# Editing a minibinder against a Treponema HPt domain

The target is an HPt domain-containing protein from an unclassified Treponema, and the sequence shown may be just one domain of it.

Target sequence: MTVKEVYEQTNSDYEDAMERLGSEKLISKYLLKFMDLTDYSDMINSIQIKDWDGGFKASHNLKGIALNMSFTELARSGSELCDTMRHGAPKTDISELVSKVSSDYKTIMNILEKYKEEM

Starting binder: DDDDDRIMRFIMRFLVRYFDENGRDDDALLDLMRNNSRDSRDELTRRLMRAAEEVRRSGNASEEAIERALARVLEE

Co-folded model of the target and the binder:
Amino acid sequence: MTVKEVYEQTNSDYEDAMERLGSEKLISKYLLKFMDLTDYSDMINSIQIKDWDGGFKASHNLKGIALNMSFTELARSGSELCDTMRHGAPKTDISELVSKVSSDYKTIMNILEKYKEEM
Amino acid sequence: DDDDDRIMRFIMRFLVRYFDENGRDDDALLDLMRNNSRDSRDELTRRLMRAAEEVRRSGNASEEAIERALARVLEE
Repeated sequence: MTVKEVYEQTNSDYEDAMERLGSEKLISKYLLKFMDLTDYSDMINSIQIKDWDGGFKASHNLKGIALNMSFTELARSGSELCDTMRHGAPKTDISELVSKVSSDYKTIMNILEKYKEEM
Repeated sequence: DDDDDRIMRFIMRFLVRYFDENGRDDDALLDLMRNNSRDSRDELTRRLMRAAEEVRRSGNASEEAIERALARVLEE
């Protein structure tokens, strides 16, 4: 699997990733590092215990990574979820937003696991 | 605005290359990725943006001139 195919299979923007990160070698390096980041699991754990400040920080961090790695769907869904916790407890039920972020994240992780295996 | 996005993309591409070529800590670069959006830029990101904008404003806007200014910020 190529770097370009990772972005195609995750419905993400390969050309944007090339502009931001400069080369497929550097994209590949940070694709593999993404697999070891804890921002997603920290977000989920914080939300489960109603730690809204922790949830805001972790979702903000996940959004920033997704933006700079050009993961289009995760950047969008992460930003929406992040905003719901910006000032404490969300005003509305966030379960659908959490499910969307989790789906976007797991889609990326499933493809990256295949990418890593095929290296 | 769109100019800020262009500058930040240029800065990020430079940072990724600079960190790789100089053996700098990848975790520090990941933290920069976390903290360079418009609504939560950290102090280093603001310094990098100022340095790039000052070179661009001076009419000395070659990529090499901007990159030298960015490297000076990182060496401080």

All structures and binding effects here are computed predictions, and none has been measured.

Round 1. Problem: What do R13H, M33S and S37T do together? The binder's R13, in helix 1, shares a backbone hydrogen bond with target R20 and rests on G22. M33, in helix 2, packs against target Y30, I65 and N68, while loop residue S37 grazes target H60 and K63. Solution: The variant is much less likely to bind, by the model, which finds no reliable placement for it. Serine is probably too small to cover methionine's largely nonpolar patch, though any of the edits could contribute.

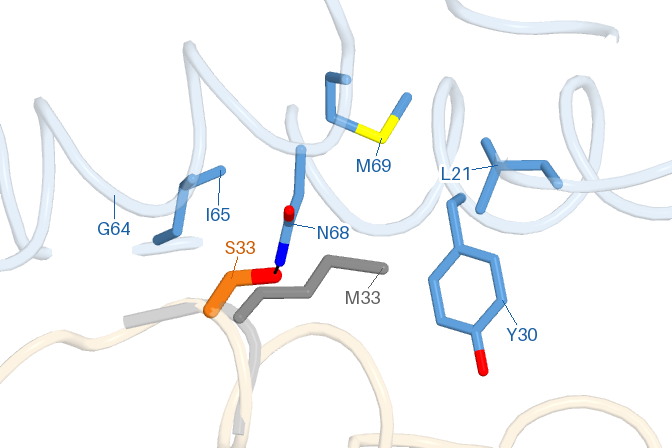
M33S near target Y30, I65 and N68, with the old side chain gray, the new one orange and target residues blue. Throughout, dashed lines are the polar contacts of just the one model drawn; some don't hold up in repeat predictions, and the text doesn't count them.

Round 2. Problem: How does the starting binder take R9Y, R13N and R34S? R9, in helix 1, forms salt bridges with target D16 and E19, and R13 bonds to target R20. R34, in helix 2, pairs with target D39 and lies against N61 and I65. Solution: Predicted affinity is far lower, and no dependable complex emerges. Removing the positive partners of the target's acidic residues is a plausible cause.

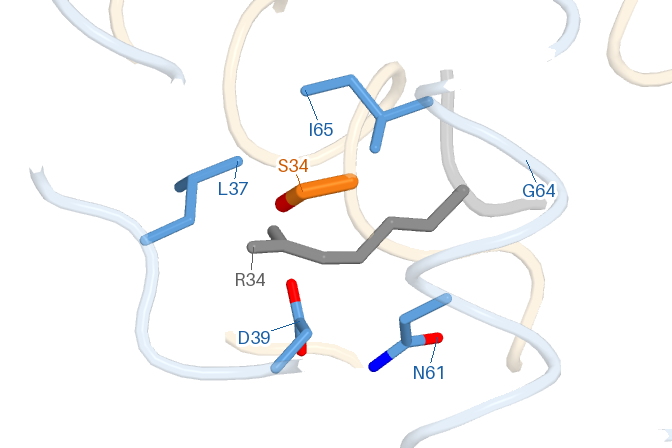
R34S beside target D39, N61 and I65.

Round 3. Problem: What follows from R34K, D39E and S40L? Binder R34 pairs with target D39. In the loop, the binder's own D39 forms salt bridges with target K63 and R86, and S40 hydrogen-bonds to target H60. Solution: This is a poorer predicted binder. K34 keeps arginine's contacts, but E39 reaches only R86, and L40 gives up the hydrogen bond while packing on target F56 and H60. Binder R13 also loses its bond to target R20. The added nonpolar contact apparently fails to repay the polar losses.

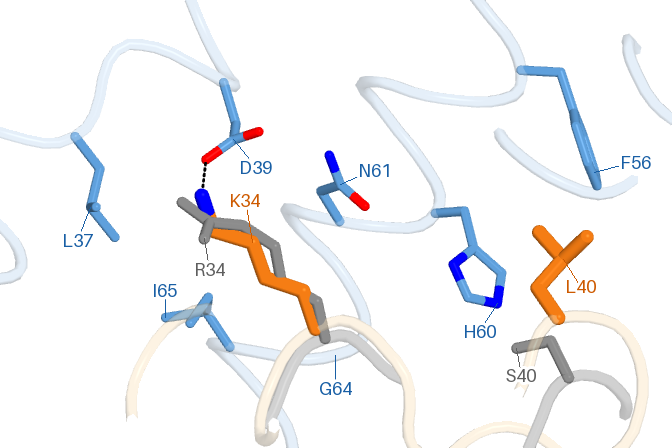
R34K and S40L with target D39, F56, H60 and N61.

Round 4. Problem: What happens with M12F alone? Binder M12, in helix 1, only brushes target R20 and N68. Solution: The modelled interface deteriorates. F12 packs against target R20, L21 and N68, but binder R13 swaps its bond with R20 for one with E19, and binder D26 and L30 lose packing on target Y30 and I65. The rigid ring may gain its own contacts by nudging both helices out of place.

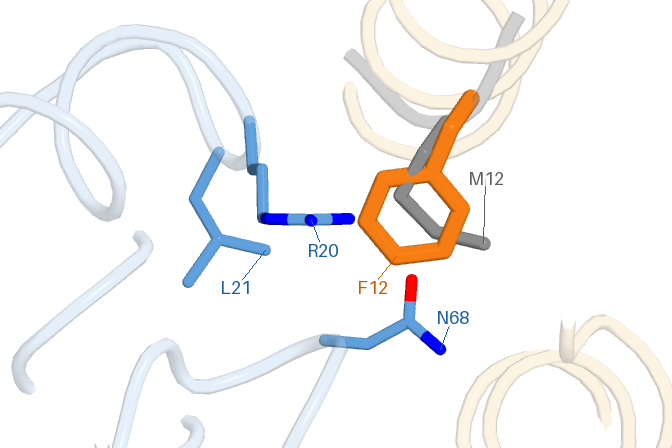
M12F among target R20, L21 and N68.

Round 5. Problem: Where do R13L, N36A and D39G lead? Binder R13 bonds to target R20, loop residue N36 hydrogen-bonds to target N68, and binder D39 pairs with target K63 and R86. Solution: The result is a much poorer predicted binder. L13 touches target L21 but lacks the backbone bond, A36 only skims the surface, and G39 holds nothing steadily. The polar links are gone at every edited site, and glycine may also loosen the loop.

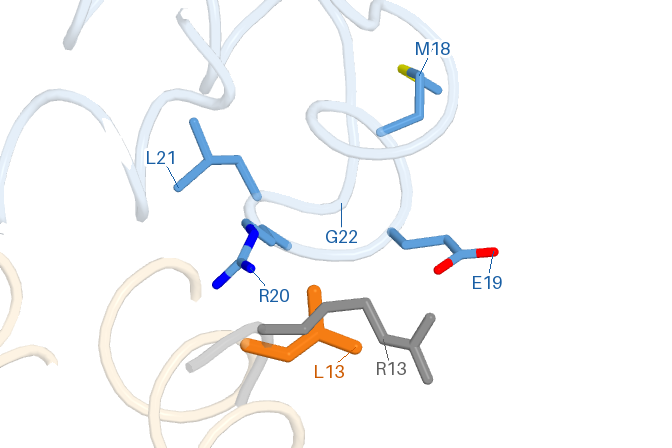
R13L near target R20, L21 and G22.

Round 6. Problem: What does N36L do by itself? The binder's asparagine sits just past helix 2, hydrogen-bonded to target N68. Solution: Predicted affinity is higher, and this variant becomes the parent sequence. L36 connects to N68 through a backbone hydrogen bond, and binder M12 now packs on N68 too, although binder D20 loses its salt bridge to target K29. Leucine may favor a loop shape that seats the binder better around N68, but the contacts explain the gain only partly.

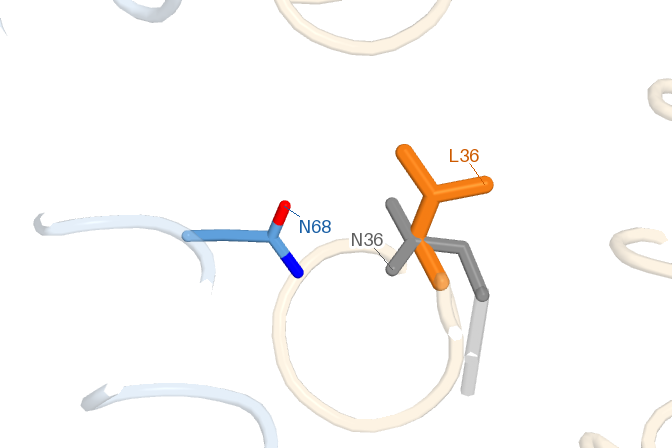
N36L next to target N68.

Round 7. Problem: How does the new parent sequence respond to D20Y, L29F and N35R? Binder D20, in helix 1, rests on target L26. In helix 2, L29 packs on target Y30 and N35 grazes target H60. Solution: The modelled interface deteriorates sharply. Y20 gains a hydrogen bond to target K25, F29 stays on Y30, and R35 finds no lasting partner. The contacts do not account for so large a drop, though removing an acid near target K25 and K29 could matter.

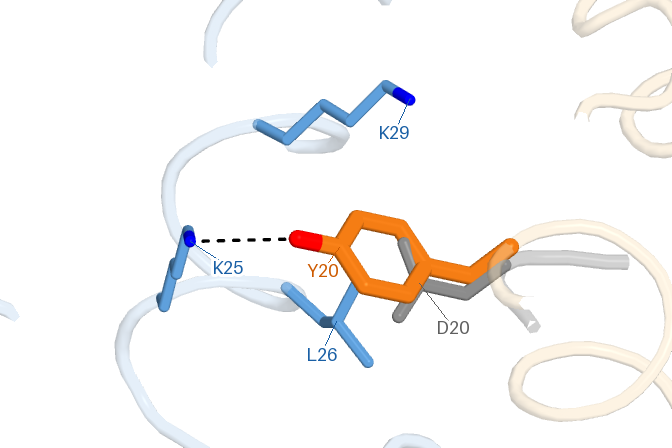
D20Y with target K25, L26 and K29.

Round 8. Problem: What comes of R13Q, M33R and D39Q? Binder R13 bonds to and packs on target R20, and M33 lies against target Y30, I65 and N68. Binder D39 has no stable contact in this parent sequence. Solution: By the model, binding is far less likely, and the binder has no convincing position. Arginine at 33 would push a charge into a mostly nonpolar site, a likely cost that these combined edits cannot isolate.

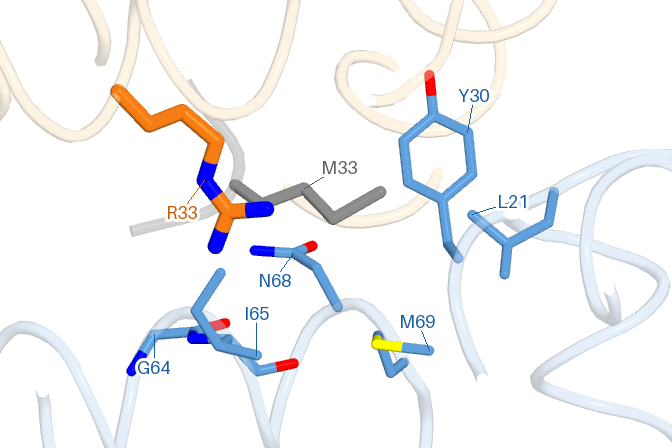
M33R laid onto the earlier design's pose, near target Y30, I65 and N68.

Round 9. Problem: What is the effect of R34N alone? Binder R34 forms a salt bridge with target D39 and packs along N61 and I65. Solution: Predicted affinity falls steeply. N34 touches only N61, while binder L30 loses target L37 and binder R13 loses its bond to target R20. The site seems to need a long, positive side chain, whose carbon stem covers I65 as its tip reaches D39. That fits round 3, where lysine keeps both contacts.

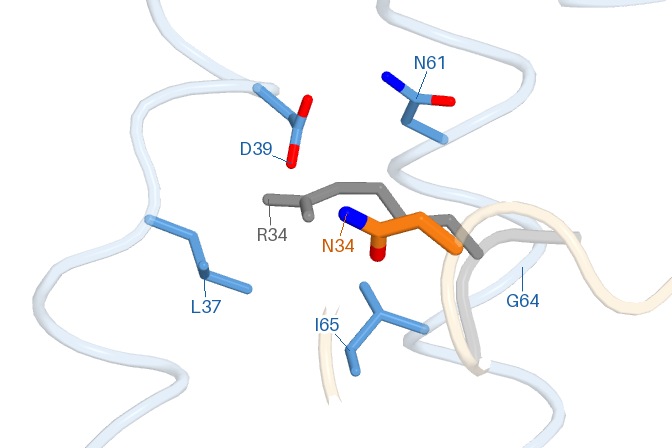
R34N facing target D39, N61 and I65.

Round 10. Problem: How do M12Q, R13E and L36Q fare? Binder M12 packs on target R20 and N68, R13 bonds to R20, and L36 has a backbone bond with N68. Solution: The design is a far poorer predicted binder, with no trustworthy bound arrangement. Making both nonpolar residues around N68 polar may weaken the packing, and the charge reversal at 13 may add to the cost.

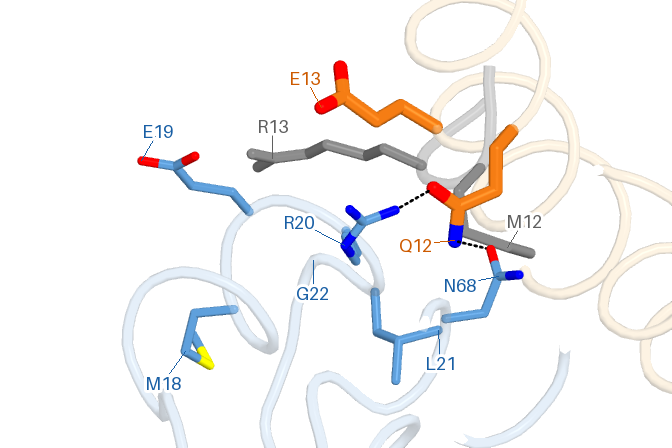
R13E and M12Q near target E19, R20, L21 and N68.

Round 11. Problem: What about L29K, M33Y and S37F? Binder L29 and M33 both pack on target Y30, M33 also meets I65 and N68, and S37 just reaches target L67. Solution: The model makes binding much less likely and cannot place the binder with confidence. Lysine brings a charge beside Y30, and the new rings may crowd the surface. Small, charged and aromatic replacements for M33 have now all lost, though always alongside other edits.

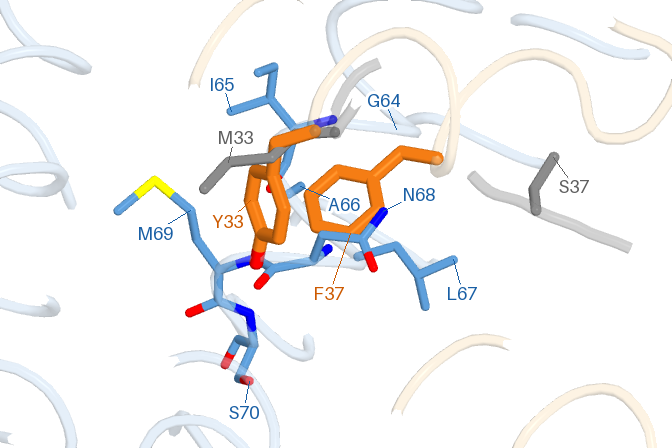
M33Y and S37F laid onto the earlier design's pose, near target I65, L67 and N68.

Round 12. Problem: What does R13E do when made alone? Binder R13 packs on target R20, and their backbones share a hydrogen bond. Solution: Predicted affinity is lower. E13 packs on target E19 and R20 without that bond, and binder V16 loses target L26. Repulsion from E19 might shift helix 1, although neutral leucine also lacks the bond in round 5, so arginine's shape may matter too. The milder drop suggests that round 10's other edits carry a cost as well.

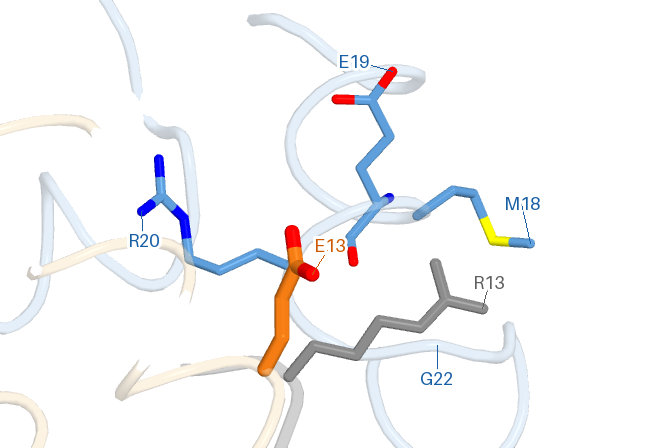
R13E beside target E19 and R20.

Round 13. Problem: What changes with R9Q, D20T and L30M? Binder R9 pairs with target D16 and E19, and D20 rests on target L26. L30, in helix 2, packs on target Y30, K33 and L37. Solution: The modelled interface deteriorates badly. M30 keeps leucine's partners and adds target I65, but Q9 has no salt bridges and T20 hardly reaches L26. Binder R13's bond to target R20 also goes, so a loosened helix 1 looks the likelier cause.

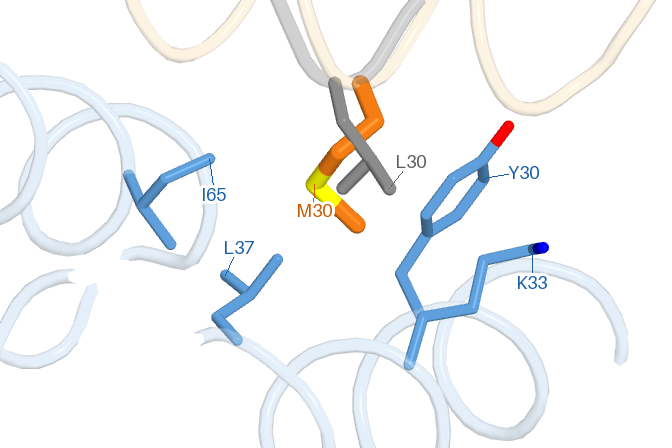
L30M among target Y30, K33, L37 and I65.

Round 14. Problem: How do D20Y, N35P and L36E combine? Binder D20 touches target L26, N35 grazes target H60, and L36 has its backbone bond with target N68. Solution: This variant is far less likely to bind, by the model. Y20 bonds to target K25, P35 packs on target H60 and N61, and E36 leaves N68 for target K57, H60 and N61. Binder M12 and R13 let go of target R20. The binder appears to shift, perhaps because proline reshapes the end of helix 2, and the new contacts do not compensate.

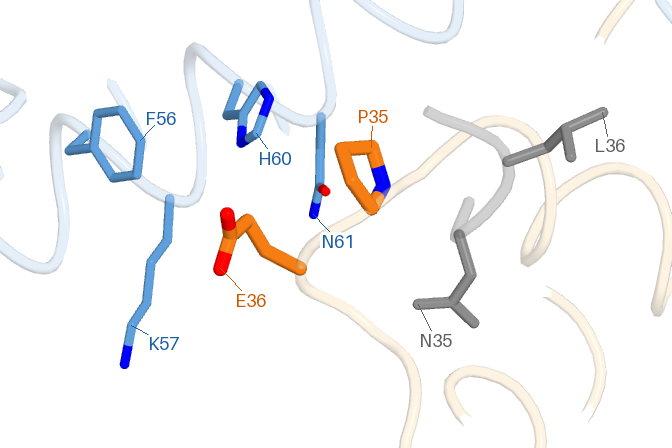
L36E and N35P near target K57, H60 and N61, with the old binder laid onto the new pose.

Round 15. Problem: What results from V16A, S37T and E76Q? Binder V16, in helix 1, packs on target L21 and L26. S37 brushes target L67, and E76, the last residue, makes no consistent contact. Solution: The modelled interface improves, and all these edits pass into the parent sequence. A16 keeps L21, T37 touches the target only lightly, and Q76 stays free. Binder D20 gains a salt bridge to target K25 and R13 a bond to target E19's backbone, while R9 loses its salt bridge to E19. Alanine may let helix 1 settle closer, but no edit can be credited alone.

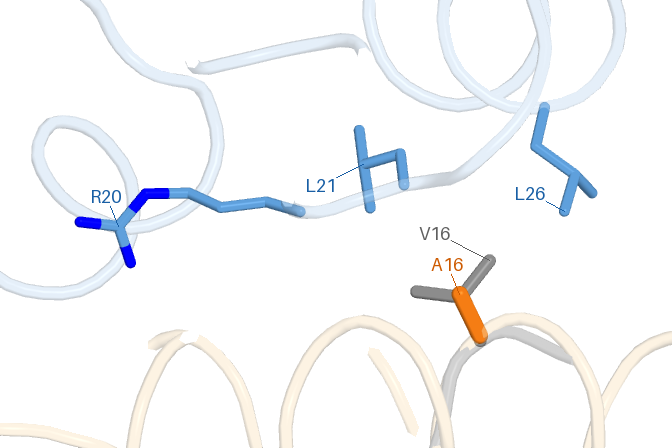
V16A near target L21 and L26.

Round 16. Problem: What does the charge reversal E54R do? Binder E54 lies in helix 3 and has no steady partner on the target. Solution: Predicted affinity is essentially unchanged, so the parent sequence stays. R54 also makes no lasting contact, which probably explains why its charge matters so little.

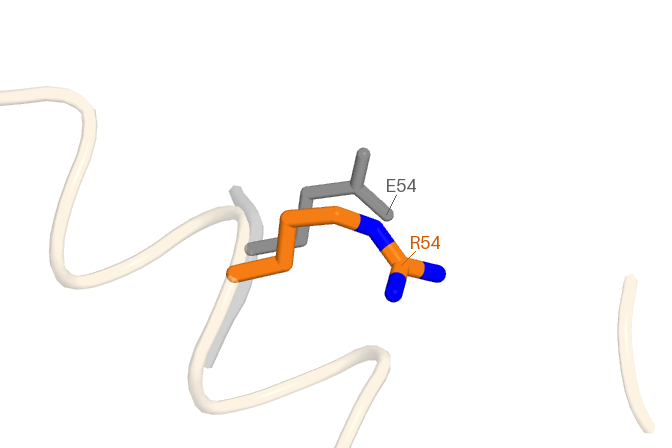
E54R, with no target residue close enough to be drawn.

The best design overall comes from round 15. It carries V16A, N36L, S37T and E76Q, and is a far better predicted binder than the start, with a confidently modelled interface.

Final binder: DDDDDRIMRFIMRFLARYFDENGRDDDALLDLMRNLTRDSRDELTRRLMRAAEEVRRSGNASEEAIERALARVLEQ

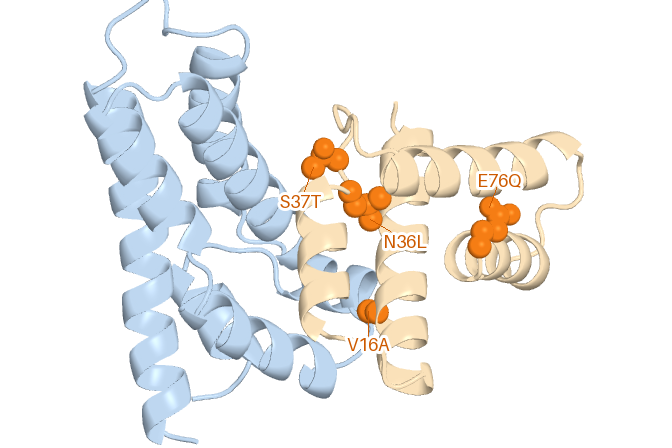
The whole final complex, with the target pale blue, the binder pale orange and the side chains that differ from the start as orange spheres.

So what does this target want? The predictions favor a nonpolar core on helix 2, with binder L29, L30 and M33 covering target Y30 and the latter two reaching I65. Beside it they favor a long, positive side chain at binder position 34 to pair with target D39, the position with the largest isolated effect. In the following loop, leucine is preferred to asparagine at 36, next to target N68.

On helix 1, the predictions favor flexible methionine over phenylalanine at 12 and arginine at 13, against target E19 and R20. Alanine at 16, facing target L21, is supported only in combination. Charge pairs surround the core in the final model: binder R9 with target D16, binder D20 with target K25, binder D26 with target K29 and K33, and binder D39 with target K63 and R86.

The predictions disfavor a short, neutral residue at 34, a phenylalanine at 12 and an acid at 13. Less certainly, they disfavor replacing M33 or removing the charges at 9 and 20. An edit that adds local contacts can still lower predicted affinity, so it pays to check what the rest of the interface gives up.